Biochemist: What is the target, and where is the site?

Structural biologist: It is TadD, a TPR-repeat Flp pilus assembly protein from Flavobacteriaceae, possibly just one domain. The site is mostly helical, mixing hydrophobic and charged side chains. All structures and binding outcomes here are computed predictions, not measurements.

Biochemist: The target sequence is: MKYKILIFLIPFLISCEFSNKKDNISGENYKKVGNNIITSKEDTKYGFKEGSKAHVFNSKGVDLGLKEKYQEAEIVLKKALLEAPNNPIILNNIGLTYYNRGIYNTAIIYFNRSLKFSDSSSIMAATNLGLTYYNQMDYARALEIMDYSLTKQNCDNVEKLTVRLNRIMVNVELEDCDEINKDLKAIEYLRKNNELGDYAAYIDKVDGQITKLCTTSVHRK

The starting nanobody is: QVQLQESGGGLVQPGGSLRLSCAASGRTRPGDGMSWFRQAPGKEREFVAVAYRIGGLTFYADSVQGRFTVSRDDAKNTVYLQMNSLKPEDTAVYYCAIGRGTTELSSVRYWGQGTQVTVSA

Structure prediction before any mutation:
Amino acid sequence: MKYKILIFLIPFLISCEFSNKKDNISGENYKKVGNNIITSKEDTKYGFKEGSKAHVFNSKGVDLGLKEKYQEAEIVLKKALLEAPNNPIILNNIGLTYYNRGIYNTAIIYFNRSLKFSDSSSIMAATNLGLTYYNQMDYARALEIMDYSLTKQNCDNVEKLTVRLNRIMVNVELEDCDEINKDLKAIEYLRKNNELGDYAAYIDKVDGQITKLCTTSVHRK
Amino acid sequence: QVQLQESGGGLVQPGGSLRLSCAASGRTRPGDGMSWFRQAPGKEREFVAVAYRIGGLTFYADSVQGRFTVSRDDAKNTVYLQMNSLKPEDTAVYYCAIGRGTTELSSVRYWGQGTQVTVSA
Repeated sequence: MKYKILIFLIPFLISCEFSNKKDNISGENYKKVGNNIITSKEDTKYGFKEGSKAHVFNSKGVDLGLKEKYQEAEIVLKKALLEAPNNPIILNNIGLTYYNRGIYNTAIIYFNRSLKFSDSSSIMAATNLGLTYYNQMDYARALEIMDYSLTKQNCDNVEKLTVRLNRIMVNVELEDCDEINKDLKAIEYLRKNNELGDYAAYIDKVDGQITKLCTTSVHRK
Repeated sequence: QVQLQESGGGLVQPGGSLRLSCAASGRTRPGDGMSWFRQAPGKEREFVAVAYRIGGLTFYADSVQGRFTVSRDDAKNTVYLQMNSLKPEDTAVYYCAIGRGTTELSSVRYWGQGTQVTVSA
């Protein structure tokens, strides 16, 4: 007997390696929760020269992805990759165009390349790779890469919150309430410190549904 | 039930090298990884290194970065720790661990018995 849980998987929107203390406040920067292809349009702070062909093509590809025009986004992002080979931001964005079309094996290739060329420190590519494994029902690989994502010391607690929520989603499928409760405890710490931000309402909904699942499983035994 | 058997510890001079091995048997939970921890005399057990199956990814404590290399052989269900440029501060009992692939003690489900590494002149 399985509960149907209304939980969205949350693609990682902001890499901790690209976090900047000053410049995340611009109203023209893309920042989203639980959504598709997003990086900052001000890519010079994240490894692009302003006005370069790579920057222009990558920004156009992101805009197309936000409009759900994934095939067009892929074409433009591949032009960006020709201008900046092995750029991990571009590789991740190409991977997302395949991910959002359900072409998971190709998405995995691009996310792995993104992770490789970001010196294995990118939480962005690791998070998206974990979601892709989840959609393939490869829960062992999904959990492993999500745990890797949590080892990143330079990510703040909000950036790690996305990974913890996605890990809860995997453990719901495994009905592993002990692991779910470990992540819920970490989230509760953030709640007590008013650090949930825009996630608060979503987390309240998720928490209520998960409490029902785990309490029901214990009592029925 | 998981059983862990470490080997390769011993006495070595400063600047020397050792290679630890840990073979695992039994069934693990999905997504559990293999890692090394250590406990020096009078200190709390601390994380050393973890090896992930995916992409050859590894993660190290700052104190061993650049000197230690963790690897795994999935066919043998074995994790290795190559320790180079050993210092007296590396003297500890080294434990193999299976659990969540994080750096926290609370994430470990199974511990090995430990193997002594002693670095002294």

Numbering runs sequentially along each chain, without an antibody scheme. What does P30L in the binder's CDR1 do?

Structural biologist: It is predicted to impair binding. Pro30 rests against target Ala140, whereas the leucine variant has no reliable placement. Proline's rigidity may help shape the loop.

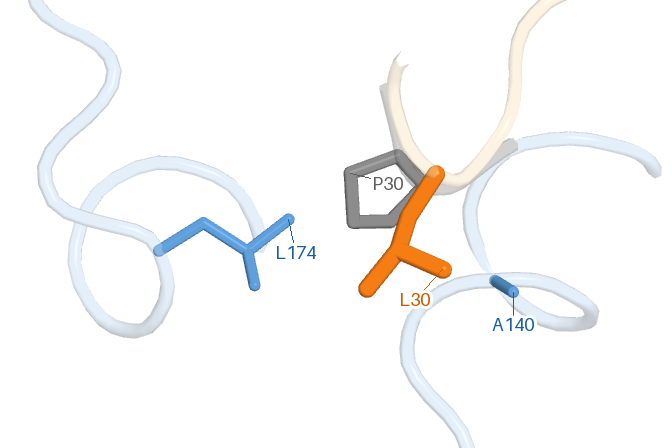
P30L near target Ala140 and Leu174, with the old side chain gray, the new one orange and target residues blue. Dashes in these pictures mark polar contacts in a single prediction; the discussion ignores those that don't recur across predictions.

Biochemist: And R29H, next door?

Structural biologist: It scores below the start. Arg29 forms a salt bridge with target Asp176, which a shorter, mostly neutral histidine probably cannot replace, though the variant's position is uncertain. The start remains the parent sequence.

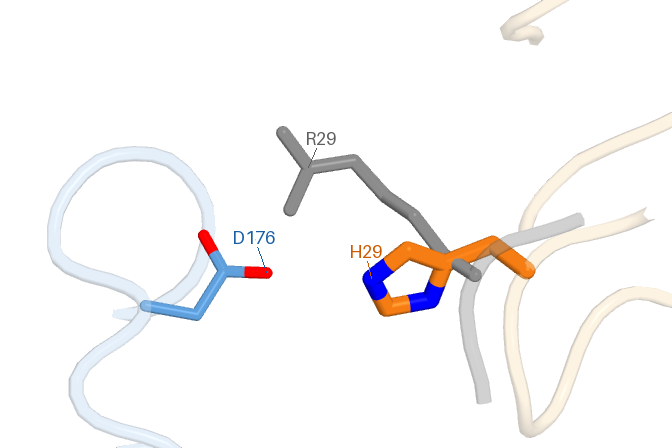
R29H beside target Asp176.

Biochemist: What about I54V in CDR2?

Structural biologist: Predicted binding is improved. Valine keeps isoleucine's contacts with target Tyr133, Arg141, Glu144 and Ile145 and adds a backbone hydrogen bond to Glu144. The smaller side chain may let the loop settle closer. This becomes the parent sequence.

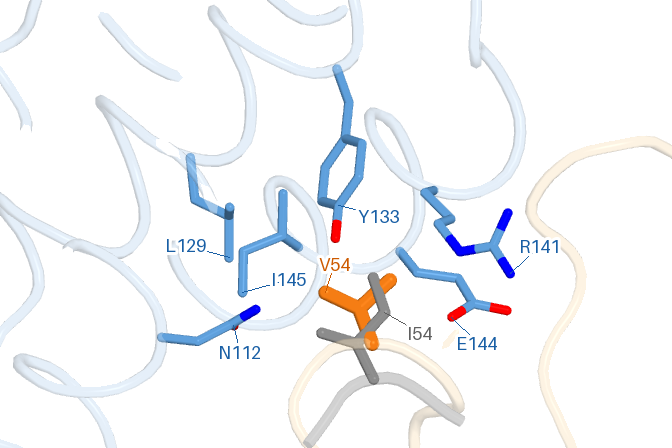
I54V among target Tyr133, Arg141, Glu144 and Ile145.

Biochemist: How does G55L fare?

Structural biologist: Predicted binding is much stronger. Glycine only grazes target Asn112, while leucine lies against both Asn112 and Leu129, plausibly burying surface that glycine leaves open. Binder Leu57 also gains contact with target Leu115, and binder Arg100 a salt bridge to Asp183. The mutation is kept.

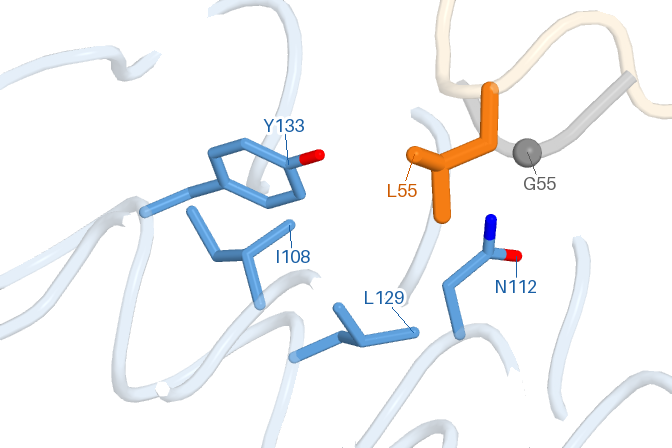
G55L with target Ile108, Asn112, Leu129 and Tyr133.

Biochemist: What happens with Y52T?

Structural biologist: It scores far below the parent sequence. Tyr52 spans target Glu144 and Tyr148; threonine hydrogen-bonds to Glu144 but no longer reaches Tyr148. Binder Arg53 loses its Glu144 salt bridge and Val54 some packing, suggesting that the ring also positions its neighbours. Tyrosine stays.

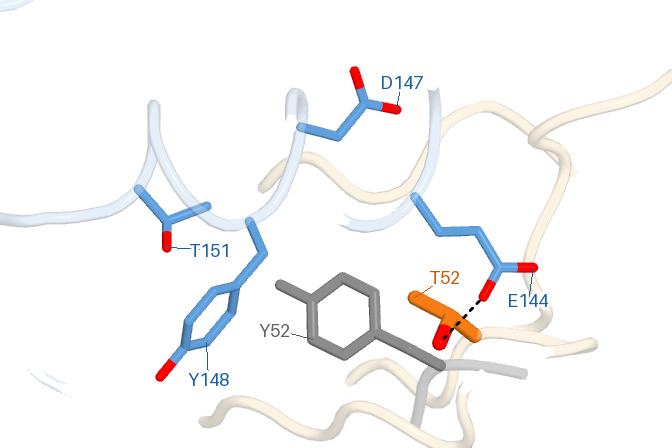
Y52T near target Glu144, Asp147, Tyr148 and Thr151.

Biochemist: And R29Q, L55M and R100H together?

Structural biologist: Predicted binding is greatly reduced, so none is kept. In the parent sequence, Arg29 pairs with target Asp176, Leu55 contacts Asn112 and Leu129, and Arg100 in CDR3 pairs with Glu179 and Asp183. Removing positive charge opposite those acids may hurt, but no dependable complex emerges, and no single mutation can be blamed.

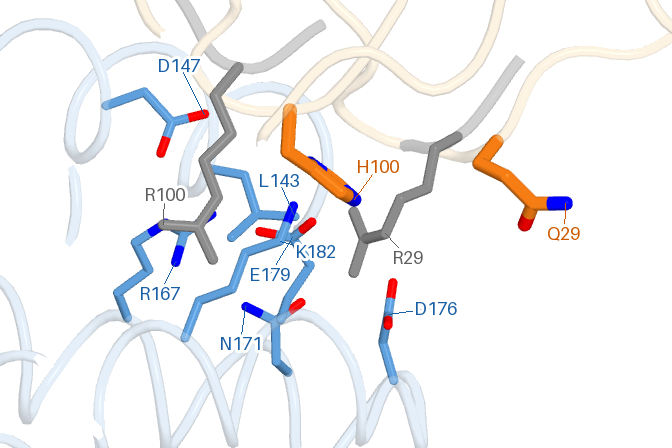
R100H and R29Q with target Arg167, Asp176 and Glu179.

Biochemist: What about L55S, F59S and G101R together?

Structural biologist: This variant is predicted to improve binding and becomes the parent sequence. The binder shifts, and Ser55 trades leucine's packing for hydrogen bonds to target Glu144. Ser59 keeps phenylalanine's contact with target Thr151, adding a hydrogen bond there and contact with Tyr148. Binder Tyr52 gains hydrogen bonds to Asp147 and the Tyr148 backbone.

Where Gly101 offers a backbone hydrogen bond to target Asp147, arginine reaches Glu179 and Asp183 to form salt bridges, although it also nears the target's positive Arg164, Arg167 and Lys182. The credit cannot be divided among these mutations.

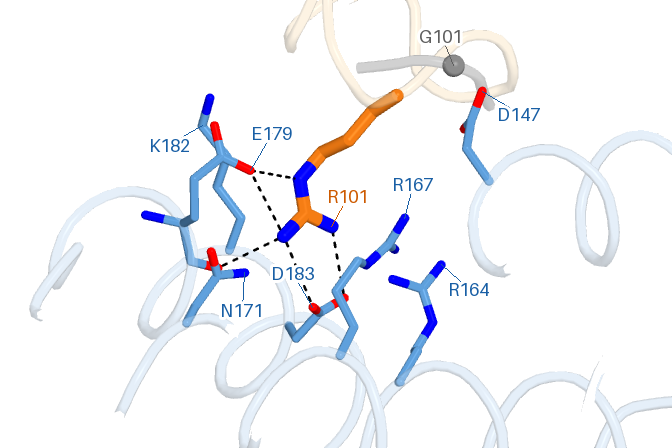
G101R near target Asp147, Glu179 and Asp183, with the old binder overlaid on the new pose.

Biochemist: What does the reversal S55L do?

Structural biologist: It scores above the parent sequence and is carried forward. Serine's hydrogen bonds to target Glu144 give way to renewed packing against Asn112 and Leu129, and binder Val54 and Leu57 regain target Tyr133 and Leu115, respectively. The preceding gain therefore probably comes from F59S, G101R or both, despite L55S.

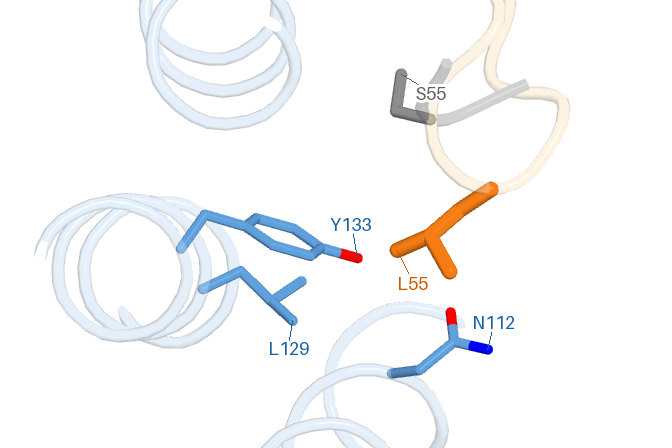
S55L near target Asn112, Leu129 and Tyr133, with the old binder overlaid on the new pose.

Biochemist: How about R53M?

Structural biologist: Predicted binding is weaker, so arginine stays. Both residues make a backbone hydrogen bond to target Glu144, so that contact does not explain it. The cost may be indirect, since binder Leu55 leaves target Asn112 and Leu129 for Tyr133 and Arg141.

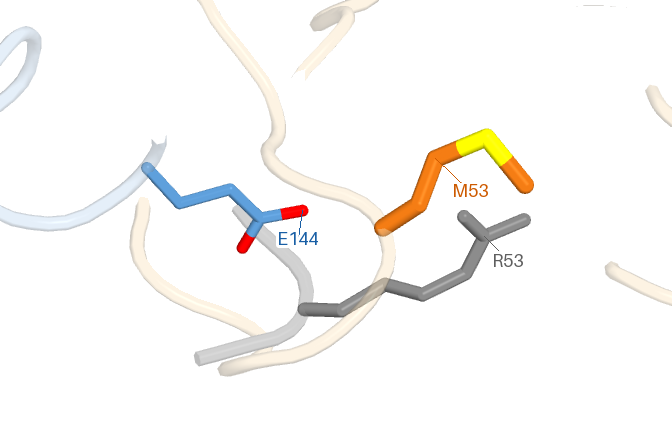
R53M beside target Glu144.

Biochemist: And R100Q, R101K and T102Y in CDR3?

Structural biologist: Together they are predicted to impair binding severely and are dropped. Arg100, by now paired with target Asp176, becomes a glutamine that hydrogen-bonds to Arg167 instead. Lys101 only brushes target Asp147, without arginine's bridges to Glu179 and Asp183. Tyr102 keeps the backbone bond to Asp147 but loses threonine's side-chain bond there and its contact with Thr151. Positive charge alone may not suffice at 101, though that mutation is not isolated.

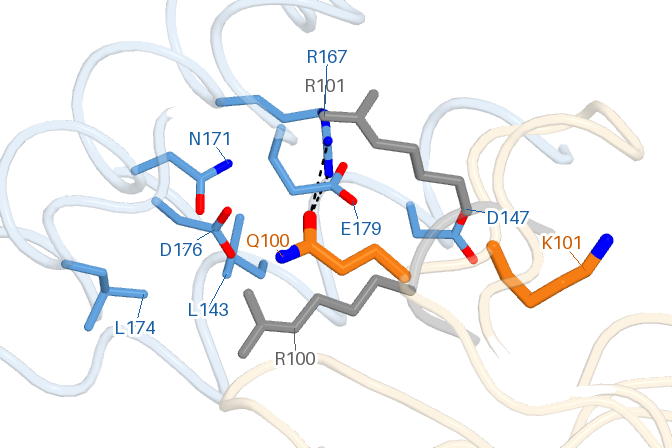
R101K and R100Q among target Asp147, Arg167, Asp176 and Glu179.

Biochemist: What comes of G31N, S59P and S107D?

Structural biologist: The variant scores far below the parent sequence, which stands. Unlike the marginal Gly31, Asn31 bonds to the target's Ala140 backbone and leans on Leu143. Position 107 hardly meets target Lys182 either way. Pro59 retains serine's packing but lacks its hydrogen bond to target Thr151, and binder Tyr52 and Arg53 lose hydrogen bonds too. Proline may distort CDR2, but the other mutations could contribute.

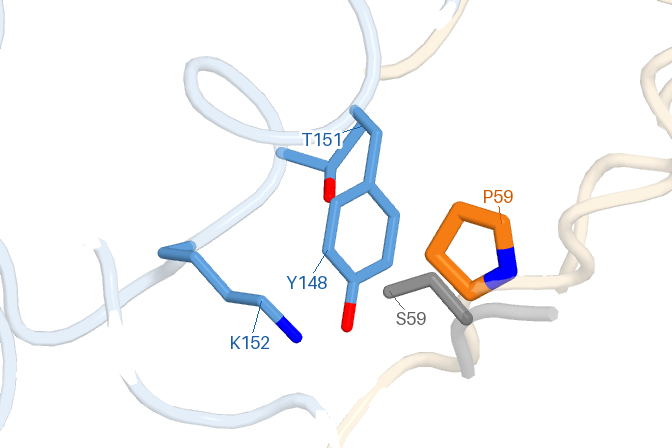
S59P with target Tyr148, Thr151 and Lys152.

Biochemist: And G31Y alone?

Structural biologist: Predicted binding is essentially unchanged. Where glycine skims the surface, tyrosine contacts target Tyr139, Ala140, Leu143 and Leu174. However, binder Tyr52 loses its bond to the target's Tyr148 backbone, and Ser59 its contact with that residue. Gains and losses may cancel, and Gly31 stays.

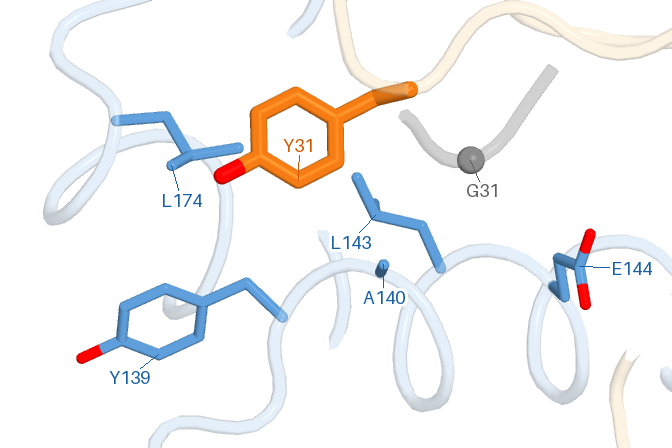
G31Y among target Tyr139, Ala140, Leu143 and Leu174.

Biochemist: What about Y52H, L55A and L57K?

Structural biologist: Predicted binding is far weaker, and none is retained. In the parent sequence, Tyr52 bonds to target Asp147 and Tyr148, Leu55 covers Asn112 and Leu129, and Leu57 lies against Leu115 and Tyr148. Smaller or charged replacements plausibly erode this packing, but the variant cannot be placed well enough to tell.

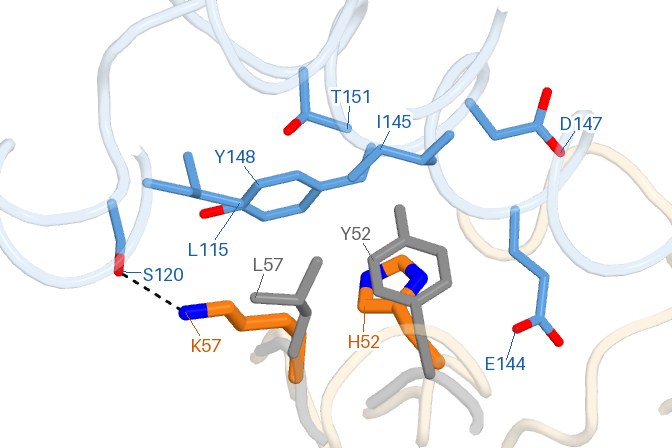
Y52H and L57K near target Leu115, Asp147 and Tyr148.

Biochemist: How does L55D compare?

Structural biologist: Predicted binding is reduced, so leucine stays. Aspartate hydrogen-bonds to target Tyr133 but gives up Asn112 and Leu129. As with serine, a polar bond seems a poor substitute for leucine's packing.

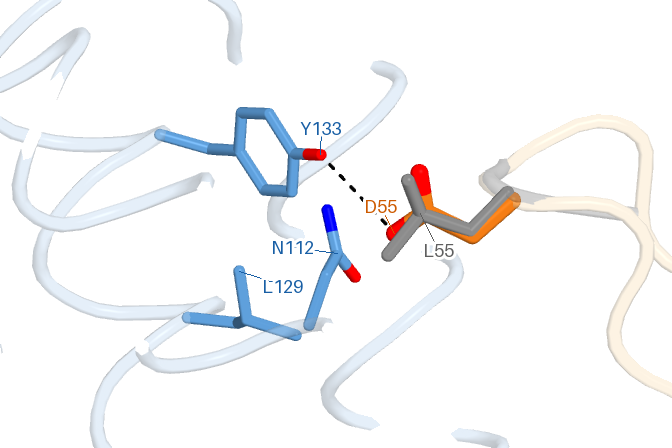
L55D with target Asn112, Leu129 and Tyr133.

Biochemist: Which design is best overall?

Structural biologist: The one carrying I54V, G55L, F59S and G101R. It scores far above the start, and its interface is predicted with confidence.

Its sequence is: QVQLQESGGGLVQPGGSLRLSCAASGRTRPGDGMSWFRQAPGKEREFVAVAYRVLGLTSYADSVQGRFTVSRDDAKNTVYLQMNSLKPEDTAVYYCAIGRRTTELSSVRYWGQGTQVTVSA

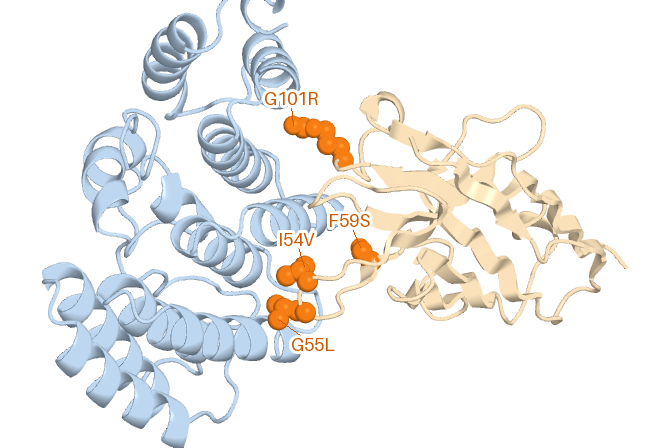
The final complex, with the target pale blue, the binder pale orange and side chains that differ from the start as orange spheres.

Biochemist: So what does this target want from a binder?

Structural biologist: The predictions favor close hydrophobic packing from CDR2: compact Val54 against target Tyr133 and Ile145, Leu55 against Asn112 and Leu129, and Leu57 against Leu115 and Tyr148. They also favor Tyr52, which both packs and hydrogen-bonds around target Asp147 and Tyr148, and arginine over methionine at 53.

With support only from combined mutations, they favor small hydroxyl side chains at 59 and 102, bonding to target Thr151 and Asp147, and arginines at 100 and 101 facing Asp176, Glu179 and Asp183.

They disfavor shrinking Tyr52, putting glycine or a small polar residue at 55, and combinations that strip those CDR3 arginines. In the starting design they also disfavor R29H and P30L. Extra contact, as at 31, need not improve predicted binding when existing contacts are lost along the way.